Engineer: A glutamate on one helix of this target is modelled hydrogen-bonding to the backbone of a nanobody loop. The target is an Hpt domain-containing protein from Alphaproteobacteria.

Its sequence is: METKAKLRITIDKDLEDIVPGYLENREKDVILLPQAIRENNFDSLKMIGHRMKGSGAGYGFQQISDIGNSIEQAAAIQDLATIRDCLDQLIDYLGKIEVVYE

The starting nanobody is: QVQLQESGGGLVQPGGSLRLSCAASGDTSNIPTMGWYRQAPGHQRELVAVKGLVFLTKYTESVKGRFTISRDNARKMVYLQMNSLKPEDTAVYYCNANSLEFDDTGYKEKNYWGQGTQVTVSS

Backbone model:
């Protein structure tokens, strides 16, 4: 049995025009975070974390807000190891969510 | 290391359809994007379509509306549904995976390629 079961997230159908763009921007964060980590760019890491923290829960993606908070806090103390763990968590989360509109 | 295996190429008449498949195996835990590129005789390899983990999708202009990329993250598969095929779509199509690989100094981006599958649209 595969251990990568999908995480179904039910979203109000009225948001179906908005959520794909929101998640595309989080997928772009997956691309930006490795670059910022390689460059020790803690200002960018804080900014990315901050915007994830402030937005995820409002769209039904609480774990994105939690990951964003962790990135922002870790960037403030230059804790790259924690930021790398957060990136892994974000990739895993995005790779298993299934968005369903109701 | 990521290995990519393509299938589904072949010969088809103009207006026909083909579905390409690509299976990723090996260390597939961190693959933010997968996609398809093609190379026609006399041309450089070009992007056809790329798919992120959820909704991020990009197509080259000449295939928009005719080709659809999709991805099954659990099975580590990427697909290209090619409809309304034209002679200019004739090319070798390559599967691509952009992998994030961790080492002692941080993440490293690596691009992996399949062997290519021939698509021929006879005029």
């Amino acid at each position: 049995m595969e251990t990568k079961a999908k995480l179904r997230i039910t979203i109000d159908k009225d948001l179906e025009d908005i959520v794909p763009g929101y998640l595309e921007n989080r997928e772009k964060d997956v691309i930006l975070l490795p670059q910022a980590i390689r460059e020790n760019n803690f200002d960018s890491l804080k900014m990315i974390g901050h915007r994830m923290k402030g937005s995820g829960a409002g769209y039904g993606f609480q774990q994105i807000s939690d990951i964003g908070n962790s990135i922002e806090q870790a960037a403030a103390i230059q804790d790259l190891a924690t930021i790398r763990d957060c990136l892994d968590q974000l990739i895993d989360y995005l790779g298993k969510i299934e968005v369903v509109y109701e | 290391q990521v290995q990519l295996q393509e299938s589904g190429g072949g010969l088809v008449q103009p207006g026909g359809s083909l579905r390409l498949s690509c299976a990723a195996s090996g260390d597939t835990s961190n693959i933010p994007t997968m996609g398809w590129y093609r190379q026609a005789p006399g041309h450089q390899r070009e992007l056809v379509a790329v798919k992120g983990l959820v909704f991020l999708t990009k197509y080259t202009e000449s295939v928009k509306g005719r080709f659809t990329i999709s991805r099954d993250n659990a099975r580590k598969m990427v697909y290209l549904q090619m409809n309304s095929l034209k002679p200019e779509d004739t090319a070798v199509y390559y599967c691509n995976a952009n992998s994030l690989e961790f080492d002692d100094t941080g993440y490293k981006e690596k691009n992996y390629w399949g062997q290519g599958t021939q698509v021929t649209v006879s005029s």

How should we read this interface?

Analyst: Every structure and binding effect here is predicted, not measured. Numbering runs sequentially along each chain, without an antibody scheme. The glutamate is the target's Glu27, and its partner is the binder's CDR2, from Leu53 to Leu56. CDR1 lies by the target's Val30, and CDR3 by its Pro34, Arg84 and Asp88. Substitutions are always in the binder, and each variant is compared with the baseline, the best design so far.

Engineer: Take histidine in place of Val54, with aspartate in place of both Phe102 and Tyr107. Val54 packs on the target's Glu27 and Leu94. Both aromatics lie against its Arg84, and Tyr107 also hydrogen-bonds to Asp88.

Analyst: This variant is expected to reduce affinity sharply, and it has no reliable modelled placement. Aspartate might suit an arginine, but it gives up ring packing and could repel Asp88. The individual effects cannot be separated.

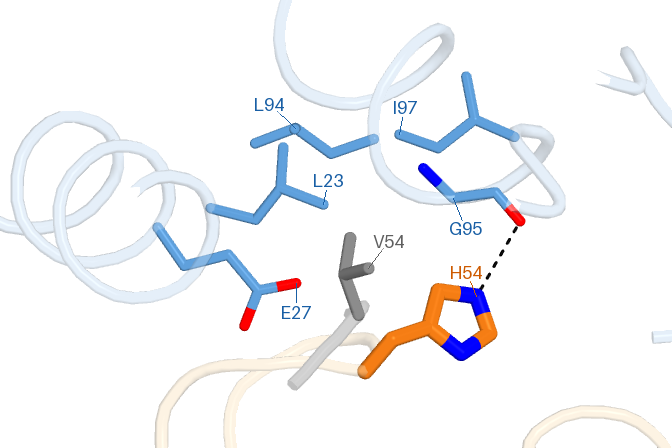
Histidine in place of Val54 near the target's Glu27 and Leu94, with old side chains gray, new ones orange and target residues blue. Only one of the repeated predictions is pictured each time, with dashes for its possible hydrogen bonds; the text goes by what most predictions agree on, which may be fewer bonds.

Engineer: What about tryptophan in place of Phe55, phenylalanine in place of Tyr107 and tyrosine in place of Glu109? Phe55 rests on the target's Pro20 and Leu23, Tyr107 bonds to Asp88, and Glu109 grazes Ile31, Gln35 and Arg38.

Analyst: Together they are expected to reduce affinity greatly, leaving the binding arrangement uncertain. The lost tyrosine hydroxyl or the extra bulk could be responsible.

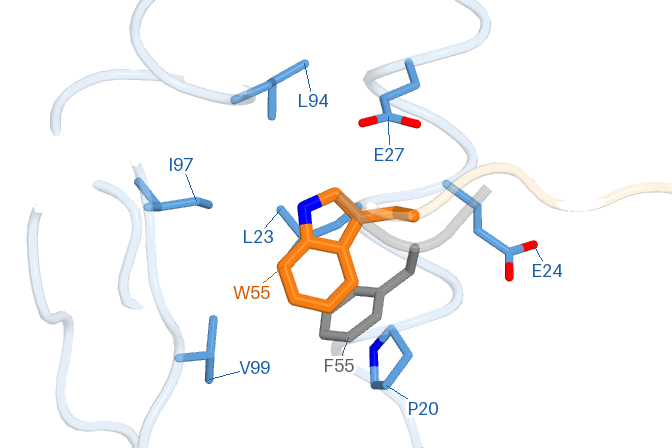
Tryptophan in place of Phe55, with the target's Pro20, Leu23 and Glu27.

Engineer: In CDR1, Ser29 and Asn30 only brush the target's Ile91, and Asn30 also skims Asp88. Suppose we put phenylalanine in place of Ser29 and arginine in place of Asn30?

Analyst: The pair is expected to enhance affinity greatly and becomes the baseline. Arg30 forms a salt bridge with Asp88 and packs on Ile91, while Phe29 remains marginal. The binder's Leu56 also gains the target's Glu24. Arginine plausibly fits because its long stem covers a nonpolar residue while its tip reaches an acid, though neither substitution appears alone.

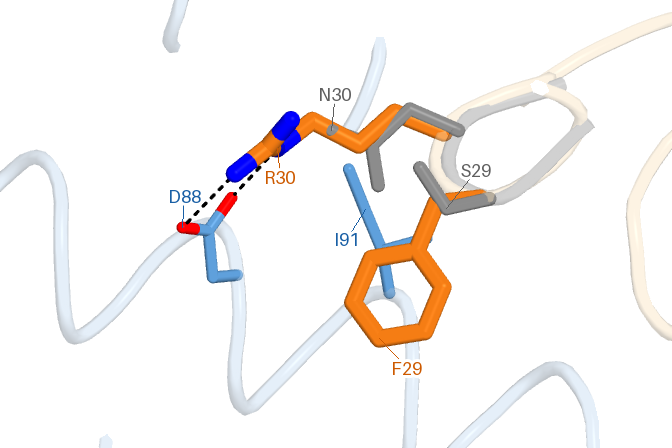
Arginine in place of Asn30 and phenylalanine in place of Ser29, beside the target's Asp88 and Ile91.

Engineer: Now consider glycine in place of that Arg30, arginine in place of Leu53 and isoleucine in place of Val54. Leu53 packs on the target's Ile91, Leu94 and Gly95, and Val54 on Glu27, Leu94 and Ile97.

Analyst: A large reduction in affinity is expected, with no dependable model of the complex. Glycine cannot keep the salt bridge, and arginine at 53 would bring charge into a nonpolar patch. Either could matter.

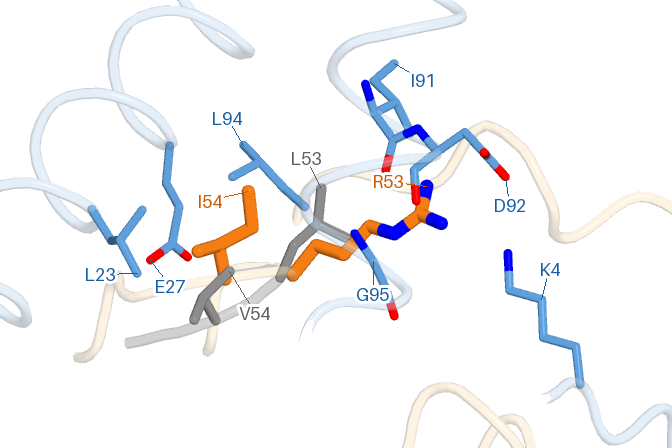
Isoleucine in place of Val54 and arginine in place of Leu53, overlaid on the baseline pose near the target's Glu27, Ile91 and Leu94.

Engineer: And tryptophan in place of Leu53, on that same patch, with serine in place of Gly106, which just grazes the target's Arg84?

Analyst: That too is expected to reduce affinity substantially, and the binder's position is unresolved. Tryptophan is hydrophobic but may be too large here. The serine's share is unknown.

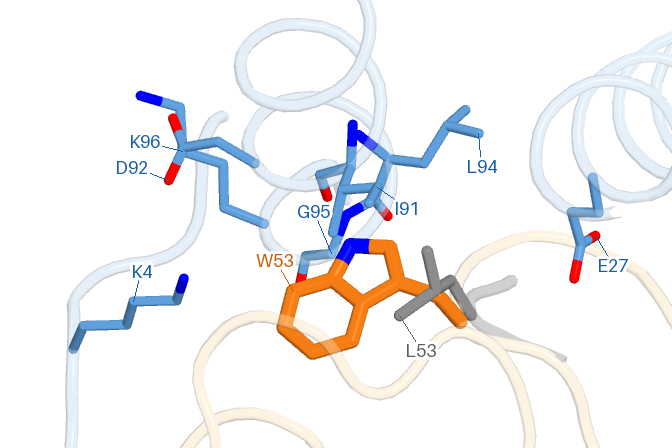
Tryptophan in place of Leu53, overlaid on the baseline pose by the target's Ile91, Leu94 and Gly95.

Engineer: How does lysine in place of Phe55 fare, with histidine in place of Thr57? The ring covers the target's Pro20 and Leu23, while Thr57 has no lasting contact.

Analyst: They are expected to reduce affinity by a wide margin. Lys55 keeps Pro20 and the backbone bond to Glu27 but leaves Leu23, and His57 finds no steady partner. The binder's Val54 trades the target's Ile97 for Leu23. These modest shifts do not explain so large a drop.

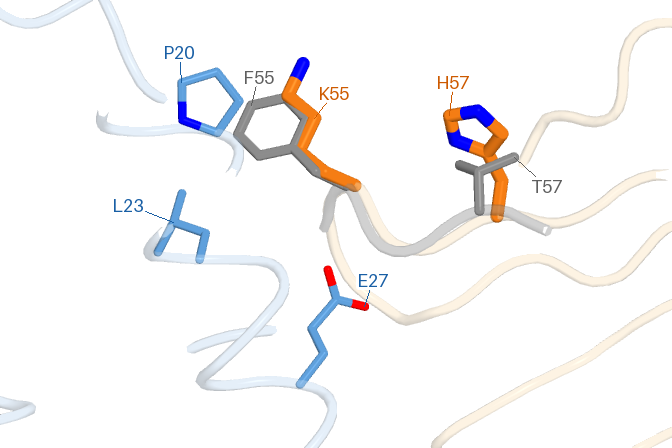
Lysine in place of Phe55 and histidine in place of Thr57, with the target's Pro20, Leu23 and Glu27.

Engineer: Leu53 and Val54 both lie on the target's Leu94 and bond to Glu27 through their backbones. What follows from serine in place of Leu53 and alanine in place of Val54?

Analyst: Expect them to reduce affinity steeply. No trustworthy pose emerges. The backbone groups remain, so I infer that the loop also needs side chains large enough to cover the nonpolar patch.

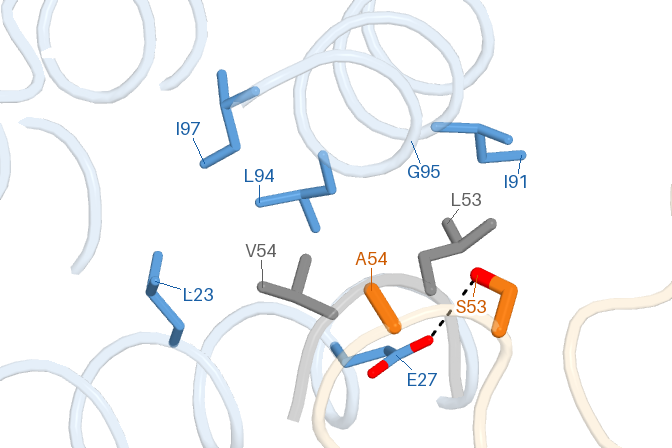
Alanine in place of Val54 and serine in place of Leu53, near the target's Glu27, Ile91 and Leu94.

Engineer: Back in CDR1, Phe29 skims the target's Ile91 and Arg30 pairs with Asp88. What of tyrosine in place of Phe29 and histidine in place of Arg30?

Analyst: This combination is expected to reduce affinity. His30 hydrogen-bonds to Asp88 and still packs on Ile91, but the salt bridge is gone, and Tyr29 makes no steady contact. A mostly neutral histidine probably serves the acid less well.

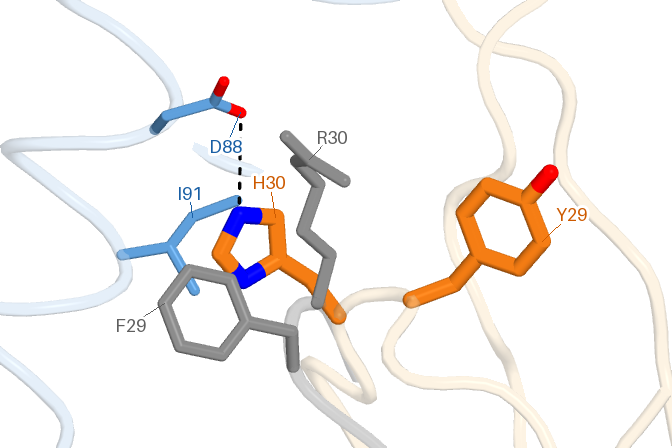
Histidine in place of Arg30 and tyrosine in place of Phe29, by the target's Asp88 and Ile91.

Engineer: Consider serine in place of Thr33 and isoleucine in place of Gly106. The old residues lightly touch the target's Ile31 and Arg84, respectively.

Analyst: The variant is expected to reduce affinity. Ile106 gains packing on the target's Arg38, while Ser33 drifts out of contact. The contacts give no clear reason for the loss.

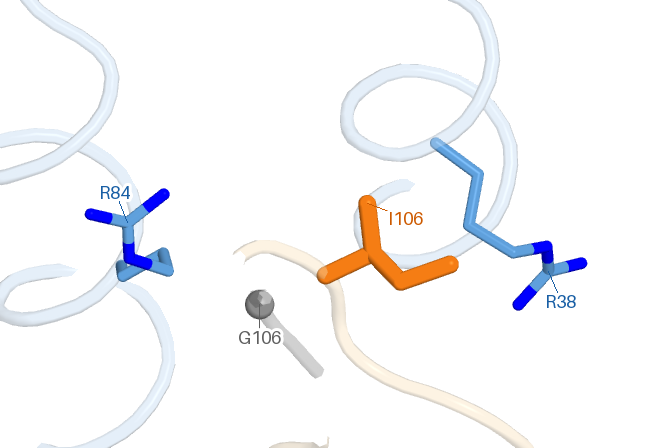
Isoleucine in place of Gly106, with the target's Arg38 and Arg84.

Engineer: What happens with proline in place of Gly52, which grazes the target's Glu27, and leucine in place of Phe55, which packs on Pro20 and Leu23?

Analyst: They are expected to reduce affinity severely, and the complex cannot be modelled with confidence. Proline restricts the backbone and might distort the loop facing Glu27, though leucine could contribute.

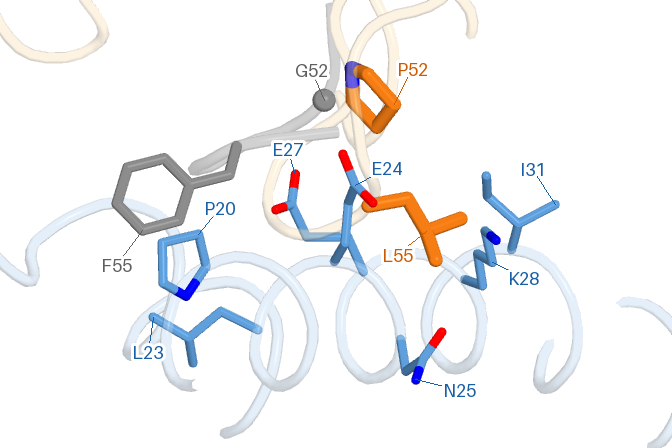
Leucine in place of Phe55 and proline in place of Gly52, overlaid on the baseline pose near the target's Pro20, Leu23 and Glu27.

Engineer: And isoleucine in place of that same Phe55, with glycine in place of Leu56? Leu56 packs on the target's Glu24, Glu27 and Lys28.

Analyst: Here the substitutions are expected to reduce affinity. Ile55 retains Pro20 and Leu23 and adds Glu24, and both positions keep their backbone bonds to Glu27. Gly56 loses the leucine's packing, which is a plausible cause.

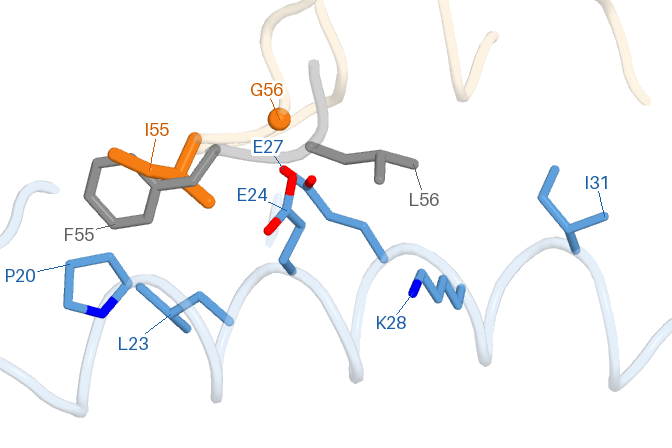
Isoleucine in place of Phe55 and glycine in place of Leu56, with the target's Pro20, Glu24, Glu27 and Lys28.

Engineer: Suppose tryptophan in place of Phe55 comes with isoleucine in place of Tyr107. Phe55 sits on the target's Pro20 and Leu23. Tyr107 packs on Arg84 and Leu87 and hydrogen-bonds to Asp88 and the Arg84 backbone.

Analyst: That is expected to reduce affinity heavily. Trp55 keeps the old contacts, but Ile107 exchanges the tyrosine's for packing on the target's Pro34 and Ile37. The binder's Leu53 and Val54 also lose Gly95 and Ile97, respectively. Isoleucine may lack the reach and polar tip this site favors.

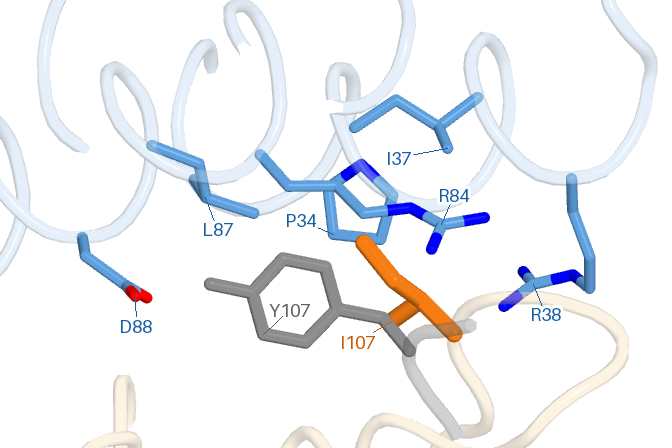
Isoleucine in place of Tyr107, among the target's Pro34, Ile37, Arg84 and Asp88.

Engineer: What about serine in place of Phe55, isoleucine in place of Phe102 and glycine in place of Thr105? The first ring lies on the target's Pro20 and Leu23, the second on Arg84, and Thr105 has no stable partner.

Analyst: This set is expected to enhance affinity, so it is the new baseline. Ser55 hydrogen-bonds to the Pro20 backbone, packs on Pro20 and Glu24, and keeps its backbone bond to Glu27. Ile102 has no steady contact, and Gly105 brushes the target's Ile37 and Arg84. A small polar residue may suit this edge, or glycine may let CDR3 settle. Neither is isolated.

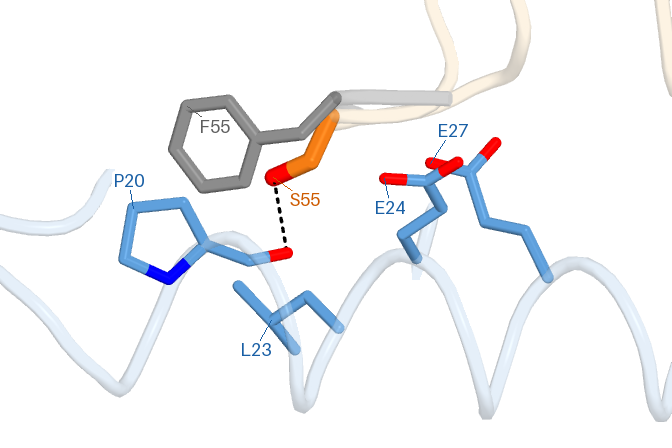
Serine in place of Phe55, with the target's Pro20, Glu24 and Glu27.

Engineer: From there, take threonine in place of Pro32, which packs on the target's Val30, and tryptophan in place of the contact-free Ile102.

Analyst: The pair is expected to reduce affinity. Trp102 packs on the target's Arg84, but the binder's Tyr107 loses its bond to that residue's backbone. Thr32 only skims Val30 and Ile31. Proline's compact nonpolar ring may fit better, or the tryptophan may disturb Tyr107.

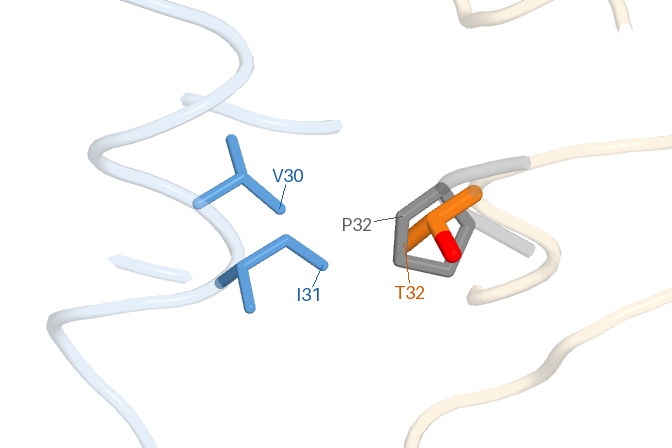
Threonine in place of Pro32, beside the target's Val30 and Ile31.

Engineer: How about lysine in place of Gly52, which grazes the target's Glu27, and threonine in place of Tyr107? The tyrosine now packs on Pro34, Ile37, Arg84 and Leu87, and hydrogen-bonds to Arg38 and Arg84.

Analyst: They are expected to reduce affinity markedly. Thr107 keeps only Pro34 and its backbone bond to Arg38. Lys52 packs on Glu27 without a salt bridge, and the binder's Leu56 loses its bond to that glutamate. Both loops appear to loosen.

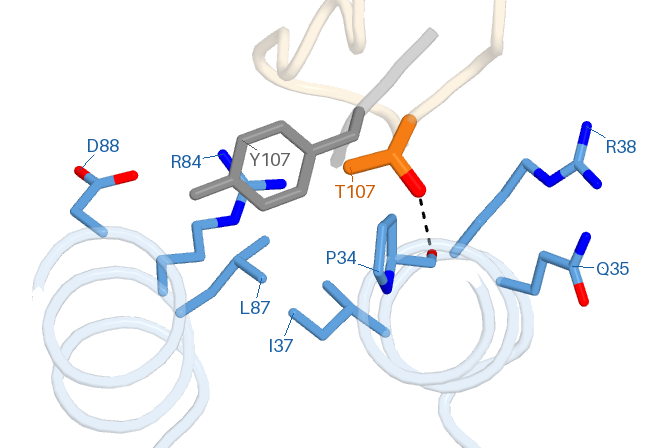
Threonine in place of Tyr107, with the target's Pro34, Arg38, Arg84 and Leu87.

Engineer: Phe29 now packs on the target's Asp88, while Lys108 has no persistent contact. What do serine in place of Phe29 and glutamate in place of Lys108 do?

Analyst: A reduction in affinity is expected. Ser29 merely brushes the target's Ile91, and Glu108 stays unengaged. The lost ring packing may matter, as may the charge reversal.

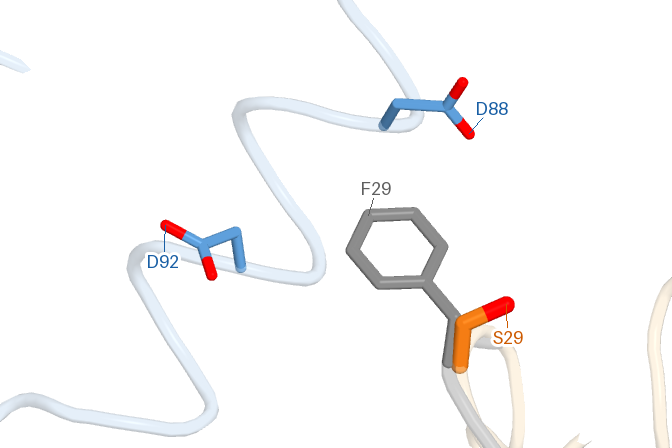
Serine in place of Phe29, near the target's Asp88 and Asp92.

Engineer: And leucine in place of Asn98, which has no steady contact, with threonine in place of Gly106, which now grazes the target's Ile37?

Analyst: These are expected to enhance affinity and are carried forward. Thr106 packs on the target's Arg38, while Leu98 brushes Ile31. The binder's Pro32 gains Ile31, though Phe29 leaves Asp88. Ile106 also reached Arg38 in a variant that fared worse, so that contact alone is not the explanation. Threonine's polarity or better coverage of Ile31 may help.

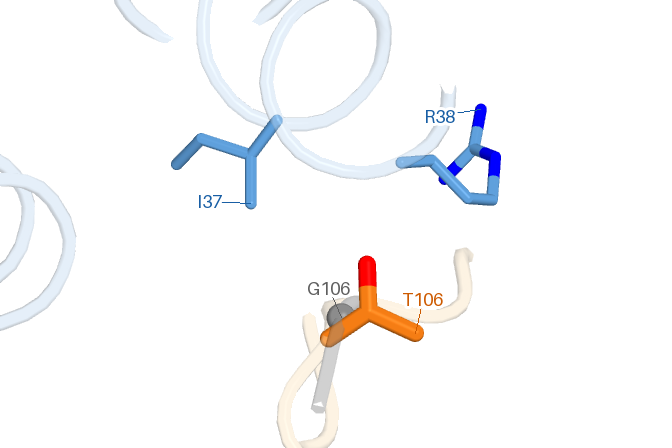
Threonine in place of Gly106, with the target's Ile37 and Arg38.

Engineer: Which design is best overall?

Analyst: That last one, which is expected to enhance affinity greatly over the start and has a confidently modelled interface. It carries Phe29, Arg30, Ser55, Leu98, Ile102, Gly105 and Thr106.

Its sequence is: QVQLQESGGGLVQPGGSLRLSCAASGDTFRIPTMGWYRQAPGHQRELVAVKGLVSLTKYTESVKGRFTISRDNARKMVYLQMNSLKPEDTAVYYCNALSLEIDDGTYKEKNYWGQGTQVTVSS

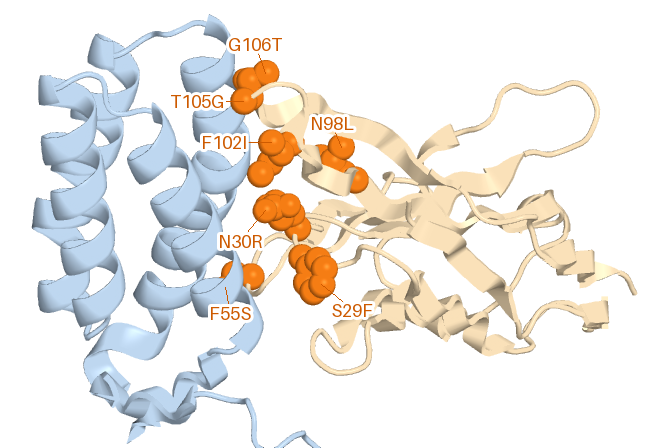
The final complex, with the target pale blue, the binder pale orange and side chains that differ from the start as orange spheres.

Engineer: So what does this target want from a binder?

Analyst: The predictions favor a CDR2 backbone bonded to the target's Glu27, with medium-sized nonpolar side chains at 53 and 54 covering Ile91, Leu94 and Ile97. Serine suits 55, with leucine at 56. In CDR1, they favor Arg30 against the target's Asp88 and Pro32 on its Val30 and Ile31. In CDR3, Tyr107 spans the target's Pro34, Ile37, Arg84 and Leu87, while Thr106 packs on Arg38, Glu109 forms a salt bridge with it, and the Gly105 backbone bonds to Arg84. The framework's Asn73 bonds to the target's Gly95.

They disfavor replacing Tyr107, Arg30 or Gly52, stripping the side chain from 56, and making 53 charged, bulky or small. Every variant combines substitutions, so each single-position preference remains an inference.